The binder covered a largely helical surface of its target, a STAS/SEC14 domain-containing protein. One stretch offered a proline and several leucines, a second offered threonines and cysteines, and charged side chains accompanied both.

Target sequence: MKQDTILLQHTALYEITLHTLDQILKLNWVKPPSTADYRSGTLLFLDMIRQYNIKKIMSDNTHRGYPSPLELLWLSHRIIPVLCQTEVQQLAVVVPQDPNHARTLECCLMTSEVCYELQFFYTAADALDWLRKTPSHFNGKAVA

Starting minibinder, 90 residues: SRKDRVRILLAELDNATNPFLKAVFVLHLLLVFSKVLGLDFDFDAISIDEDEISDDYVDVYQYNEDDGSEKKYTYSIEDVKEKFRKFLKQ

A model of the two together, with the target as the first chain:
Amino acid sequence: MKQDTILLQHTALYEITLHTLDQILKLNWVKPPSTADYRSGTLLFLDMIRQYNIKKIMSDNTHRGYPSPLELLWLSHRIIPVLCQTEVQQLAVVVPQDPNHARTLECCLMTSEVCYELQFFYTAADALDWLRKTPSHFNGKAVA
Amino acid sequence: SRKDRVRILLAELDNATNPFLKAVFVLHLLLVFSKVLGLDFDFDAISIDEDEISDDYVDVYQYNEDDGSEKKYTYSIEDVKEKFRKFLKQ
């Protein structure tokens, strides 16, 4: 049994893990962050995407809590479009457990301008399956 | 398309059950249409009072770095809905 993950960053609020064989970078929010911690963790994730030339990413929001309106706006306005200036081809979003949070996040991101494949999942396992099965030039249906 | 994005956001604003959700969707509608609406917002320099979000309107504050002033813009949620409903009918 081969270890295929490396913990690149670990704080009380989030983890950044590299799945080495698949070259998938995962951001997992383990507790609700403050706005400042949310922004700094998200920006570190973006820096690591660039540093490791990552094409496949996951944001796990199961335990992220409810983002503020300004946090959602910043994500939609700044972060989601900037990923188009990276090598990212797929973003898998694991939605929050709370259905209202999940719907809000989904709607905000679906209305952003994206140039990569963006899909939403209820579990990290399903998100990983999608990231592993989809080639970098996926031309079909990317529905979980 | 811009109309598809507006349609989704407007539907969510219509269904929003609390002031927090209304603010989220109003802000995203403003973002989608900033140029068309004549909004000279720097979306990196705006704020809202997240502790006092109204059920009827969204107050947006913009800080002016040049003179240290702050402008307040008030968006009636019903006016926002009506404006974008008209846009969808064009």

Binder helix 1 lay against target R103, C107, T111 and E113. Helix 2 and a later loop covered target P69, L70, L72, L73 and H77. All structures and outcomes here were computed rather than measured, so read each binding effect as a prediction. Each candidate was made from the best design so far, called the reference, and compared with it. Swaps always name binder residues.

## Candidate 1

The L9->V/I48->T mutant was predicted to bind less avidly than the reference. In helix 1, V9 still touched target T111, but loop residue T48 only grazed target L70, where isoleucine had covered both P69 and L70. The binder also shifted. Lost nonpolar surface may explain the decline, though neither swap can be singled out.

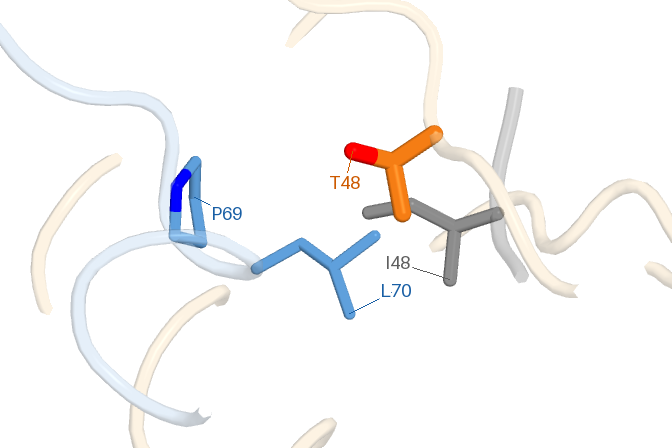
I48->T beside target P69 and L70, with the old side chain gray, the new one orange and target residues blue. These views use one predicted model apiece and draw its polar contacts as dashes; the discussion ignores those that don't recur across predictions.

## Candidate 2

E50->R was likely very detrimental to binding. The loop glutamate had hydrogen-bonded to target S68 and rested against P69; with arginine, the binder could not be placed reliably. A carboxylate accepts hydrogen bonds while arginine's longer side chain donates them, which may have suited this spot poorly.

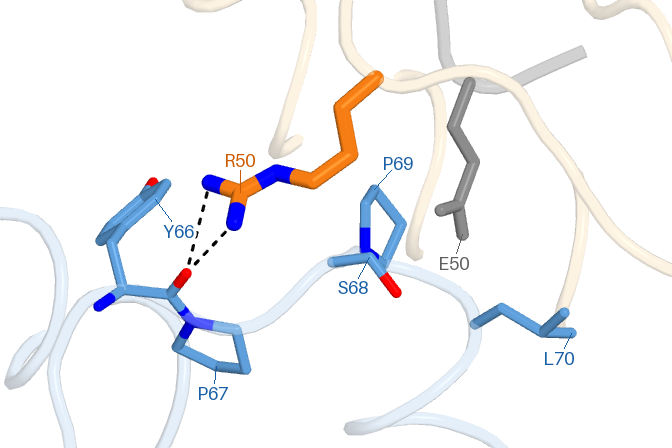
E50->R near target S68, P69 and L70.

## Candidate 3

Once R5->H was introduced, the modelled interaction weakened sharply. From helix 1, arginine had lain along target T111 and E113, forming a salt bridge with the latter. Histidine, shorter and mostly uncharged, made only a hydrogen bond to the target T111 backbone, apparently a poor exchange.

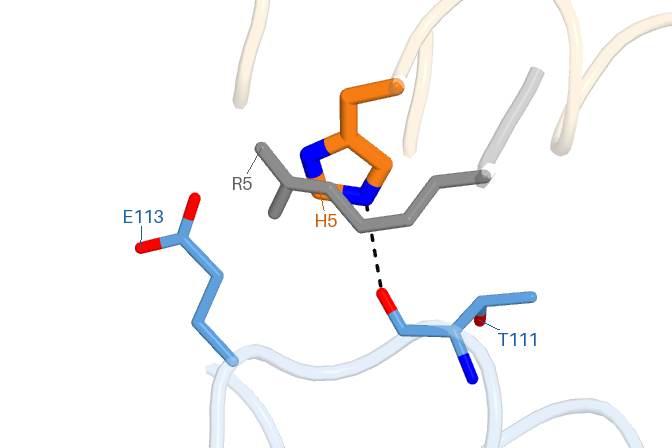
R5->H with target T111 and E113.

## Candidate 4

For E12->D, the predicted verdict was a large loss. E12 in helix 1 had formed a salt bridge with target R103 and leaned on C107. Aspartate kept the charge but lost the bridge, merely brushing target C107 and T111. One methylene of reach seemed to matter.

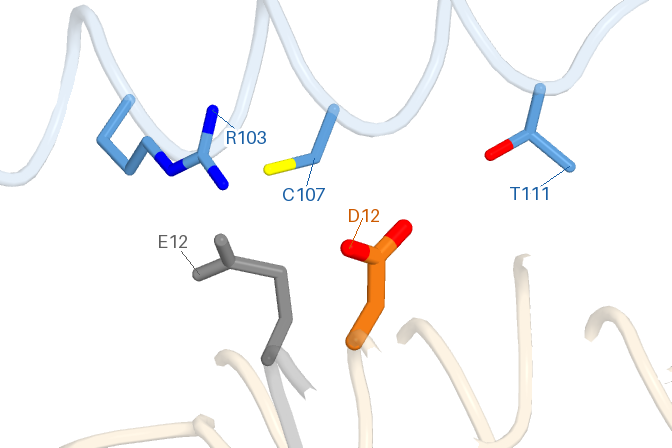
E12->D among target R103, C107 and T111.

## Candidate 5

Predicted engagement by the L21->W/I48->H variant waned steeply. L21 in helix 2 had skimmed target Y66 and T104, while binder I48 covered target P69 and L70. No dependable binding arrangement emerged. Tryptophan's bulk, histidine's polarity or both could have been responsible.

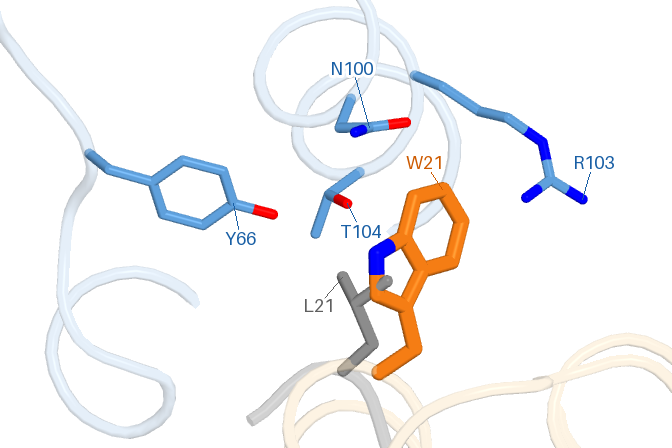
L21->W near target Y66, N100, R103 and T104.

## Candidate 6

The L27->A/L31->F mutant was expected to bind far less avidly than the reference. Both helix 2 leucines had pressed against target L73, and binder L31 also met target H77. Shrinking one while enlarging the other plausibly spoiled that fit, but the new complex was too uncertain to show how.

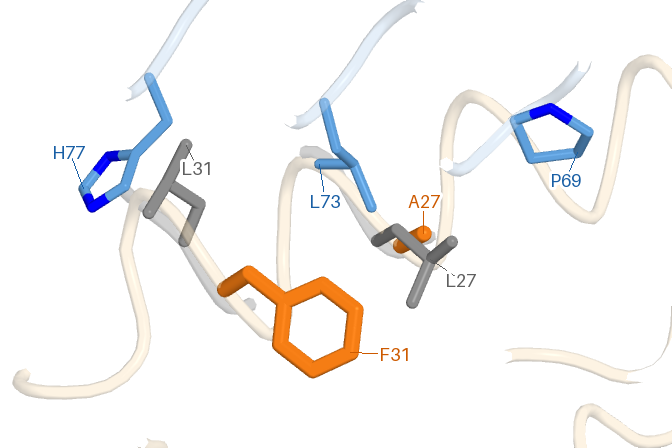
L27->A and L31->F with target P69, L73 and H77.

## Candidate 7

F43->R/E50->T was likely very harmful to binding, and left the binder's position unresolved. One loop swap put a charge where an aromatic ring had covered target L73 and H77. The other shortened the hydrogen-bond partner of target S68. Either could have been costly.

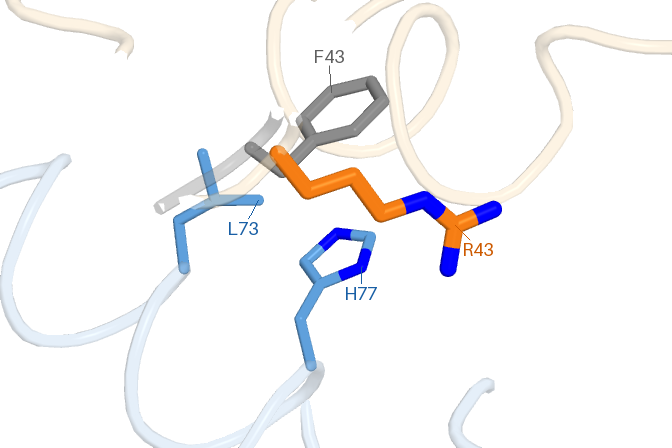
F43->R beside target L73 and H77.

## Candidate 8

With R5->T/F20->M in place, the computed interaction weakened. T5 still touched target T111 but could not form the salt bridge to E113. In helix 2, M20 kept phenylalanine's contacts with target Y66 and P69 but lost S68. The missing bridge echoed R5->H, although the second swap clouded the comparison.

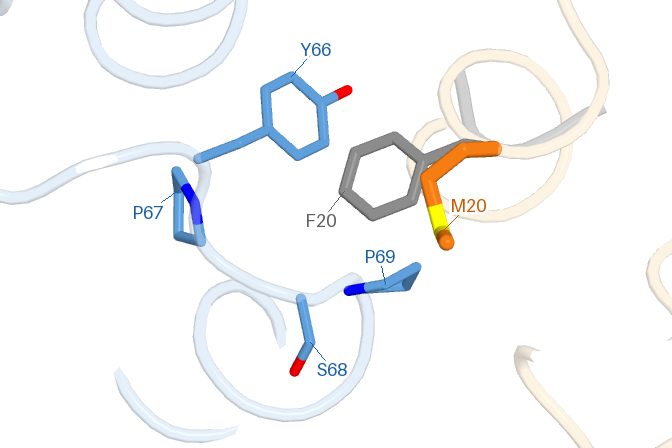
F20->M near target Y66, S68 and P69.

## Candidate 9

The computed verdict on L21->N/F43->L was a loss. N21 hydrogen-bonded to target Y66 and T104, which leucine had hardly reached. Binder L43 stayed on target L73 but traded H77 for R78. Losing the ring may have outweighed the new bonds, though the swaps were not tested separately.

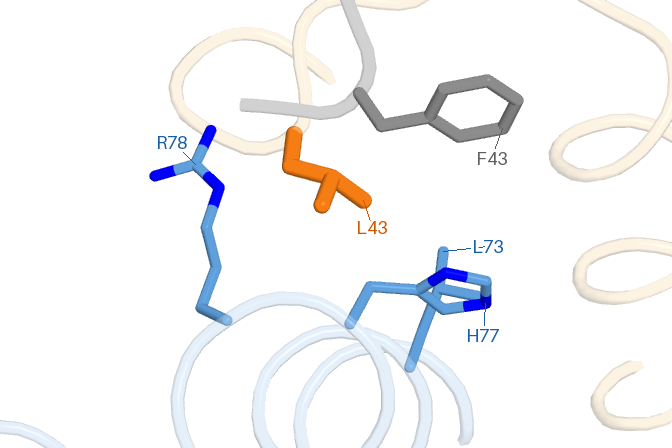
F43->L with target L73, H77 and R78.

## Candidate 10

Modelled engagement by the V24->T variant intensified, and it became the reference. Valine in helix 2 had sat against target P69 and L72. Threonine, similar in size but carrying a hydroxyl, lightly touched those two plus target T104 and C108, while binder L27 gained contact with target P69. This partly polar setting may have suited threonine, although the contacts gave no clear explanation.

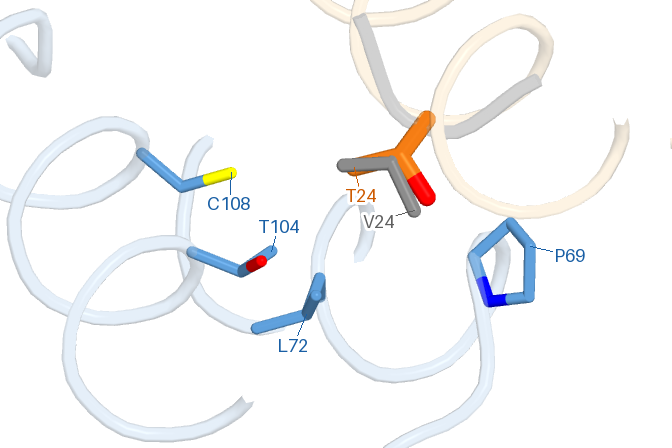
V24->T among target P69, L72, T104 and C108.

## Candidate 11

The D49->N/D66->E mutant was predicted to bind about as well as the reference. Neither loop position made lasting contact with the target before or after, consistent with the lack of effect. These conservative swaps were not kept.

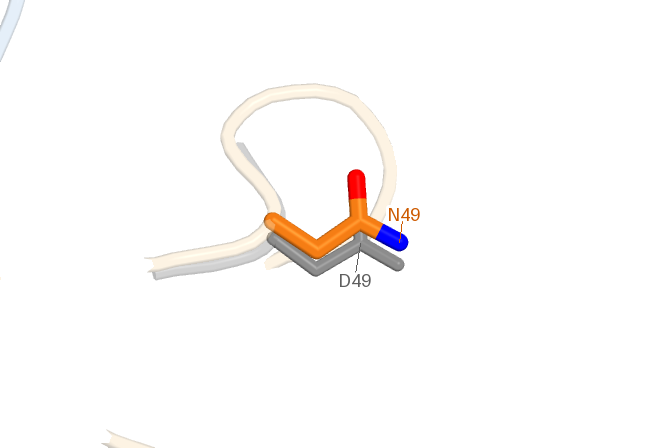
D49->N, with no target residue close enough to draw.

## Candidate 12

H28->M/F43->H was likely highly detrimental to binding. In helix 2, methionine preserved histidine's packing against target L72, L73 and C108 but lost its hydrogen bond to S76. Binder H43 kept target H77 yet let go of L73, as did binder I46. Both the missing bond and the thinner nonpolar cover were plausible causes.

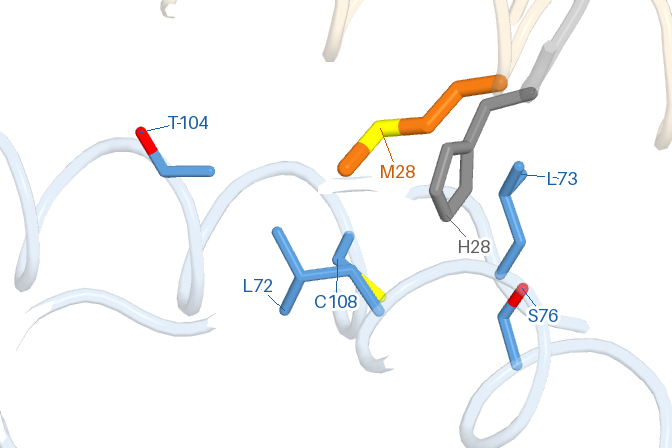
H28->M with target L72, L73, S76 and C108.

## Candidate 13

Once L9->I was introduced, the predicted interaction weakened greatly. Isoleucine still touched target T111, but elsewhere binder L27 lost target P69 and L73, and binder H28 lost target L72. Branching nearer the backbone may have changed how the helices settled, and new contacts, such as binder F25 with target C107, evidently did not compensate.

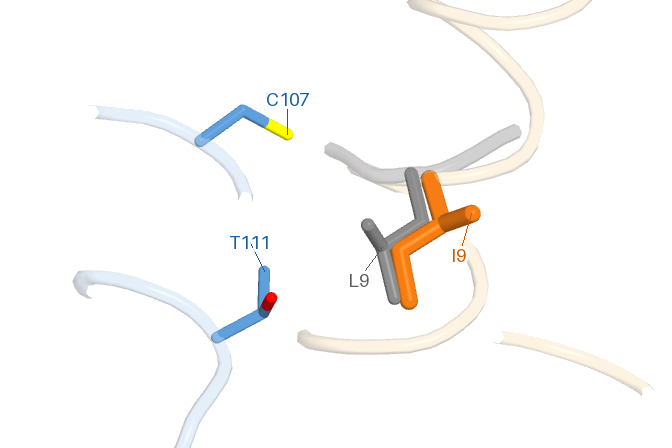
L9->I beside target C107 and T111.

## Candidate 14

For F25->S/E50->I, the modelled verdict was a heavy loss, with no trustworthy placement of the binder. F25 in helix 2 had rested on target T104, and binder E50 had hydrogen-bonded to target S68 and the L70 backbone. Serine lacks the ring's bulk and isoleucine's side chain cannot hydrogen-bond, so either might have contributed.

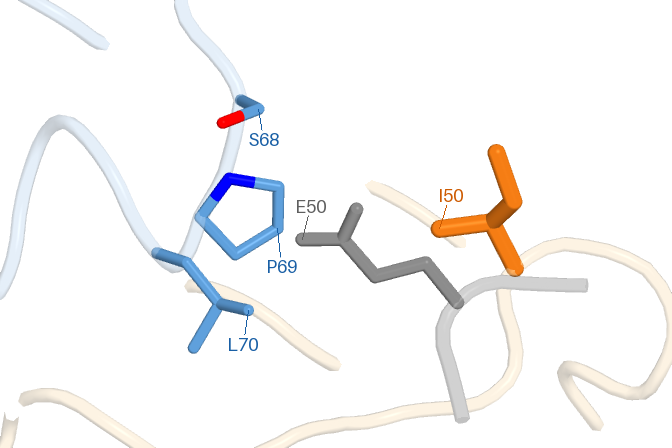
E50->I near target S68, P69 and L70.

## Candidate 15

Computed engagement by the D4->R/L21->Q variant intensified, and both swaps joined T24 in the reference. In helix 1, D4 had made no lasting target contact, whereas the longer arginine hydrogen-bonded to the backbone of target M110. Q21 replaced leucine's packing against target T104 with a hydrogen bond. Binder L9 and F25 also gained contact with target C107. Either new bond could have helped.

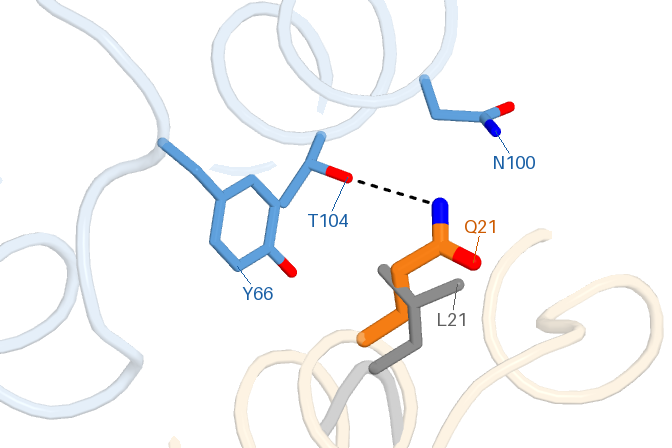
L21->Q with target Y66, N100 and T104.

## Candidate 16

The L9->V mutant was expected to bind much less avidly than the reference. Valine kept target T111 but lost C107, and binder H28 lost both its contact with target L72 and its hydrogen bond to S76. Together with L9->I, this suggested that beta-branched side chains fitted this helical position poorly.

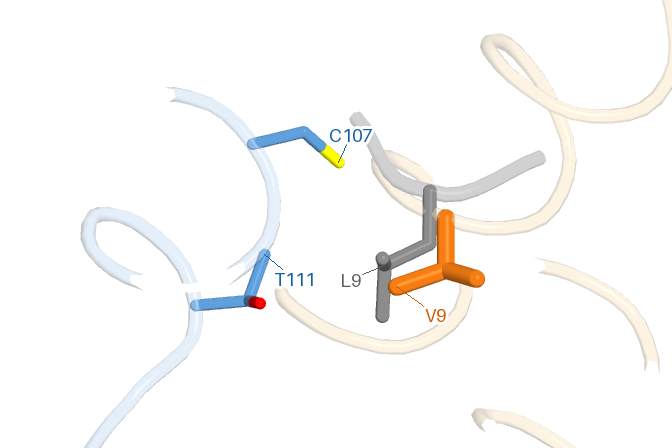
L9->V beside target C107 and T111.

## Candidate 17

F20->D/Y75->F was likely beneficial for binding, and both swaps were kept. Phenylalanine at binder position 20 had touched target Y66 and P69, while aspartate retained only P69. Binder E50 also lost its contact with that proline. Position 75, in the binder's second strand, had no stable target contact in either form. The contacts did not explain the gain.

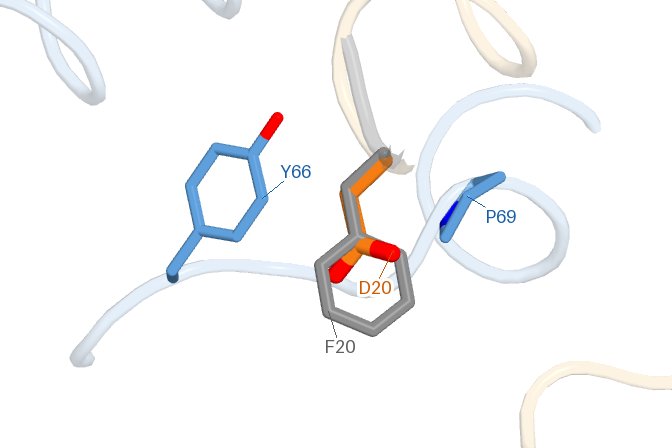
F20->D near target Y66 and P69.

## The resulting design

Candidate 17 was the best overall. It carried D4->R/F20->D/L21->Q/V24->T/Y75->F and was predicted to bind far better than the start, through a confidently modelled interface.

Final sequence: SRKRRVRILLAELDNATNPDQKATFVLHLLLVFSKVLGLDFDFDAISIDEDEISDDYVDVYQYNEDDGSEKKYTFSIEDVKEKFRKFLKQ

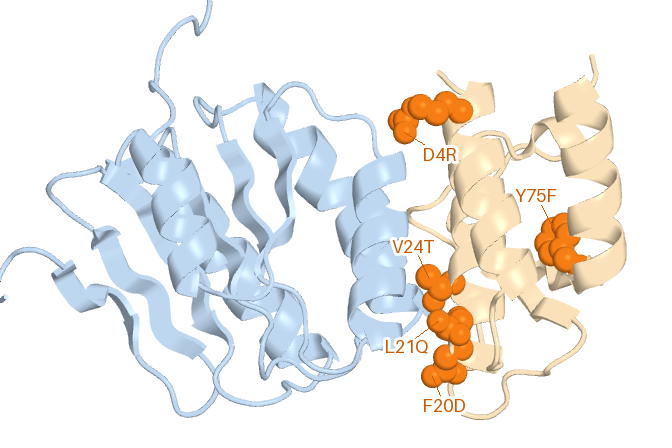
The final complex, with the target pale blue, the binder pale orange and side chains that differ from the start as orange spheres.

Along binder helix 1, the predictions favored long charged side chains: R5 for target E113, and E12 for target R103. Between them, leucine at position 9 suited target C107 and T111. Over target P69, L70, L73 and H77, they favored keeping the binder's nonpolar L27, L31, F43 and I48, although that evidence came from paired swaps.

The favored design also had well-placed polar groups: E50 bonding to target S68 and the L70 backbone, H28 bonding to target S76, and a small threonine at position 24. Binder R4 and Q21 added bonds to target M110 and T104, but earned their place only as a pair, as did D20 and F75.

The predictions argued against shortening the salt-bridging side chains, reversing the charge at binder position 50, beta-branching at position 9, and putting polar residues at 43 or 48. At this interface, even swaps as mild as glutamate to aspartate or leucine to isoleucine carried a large predicted cost.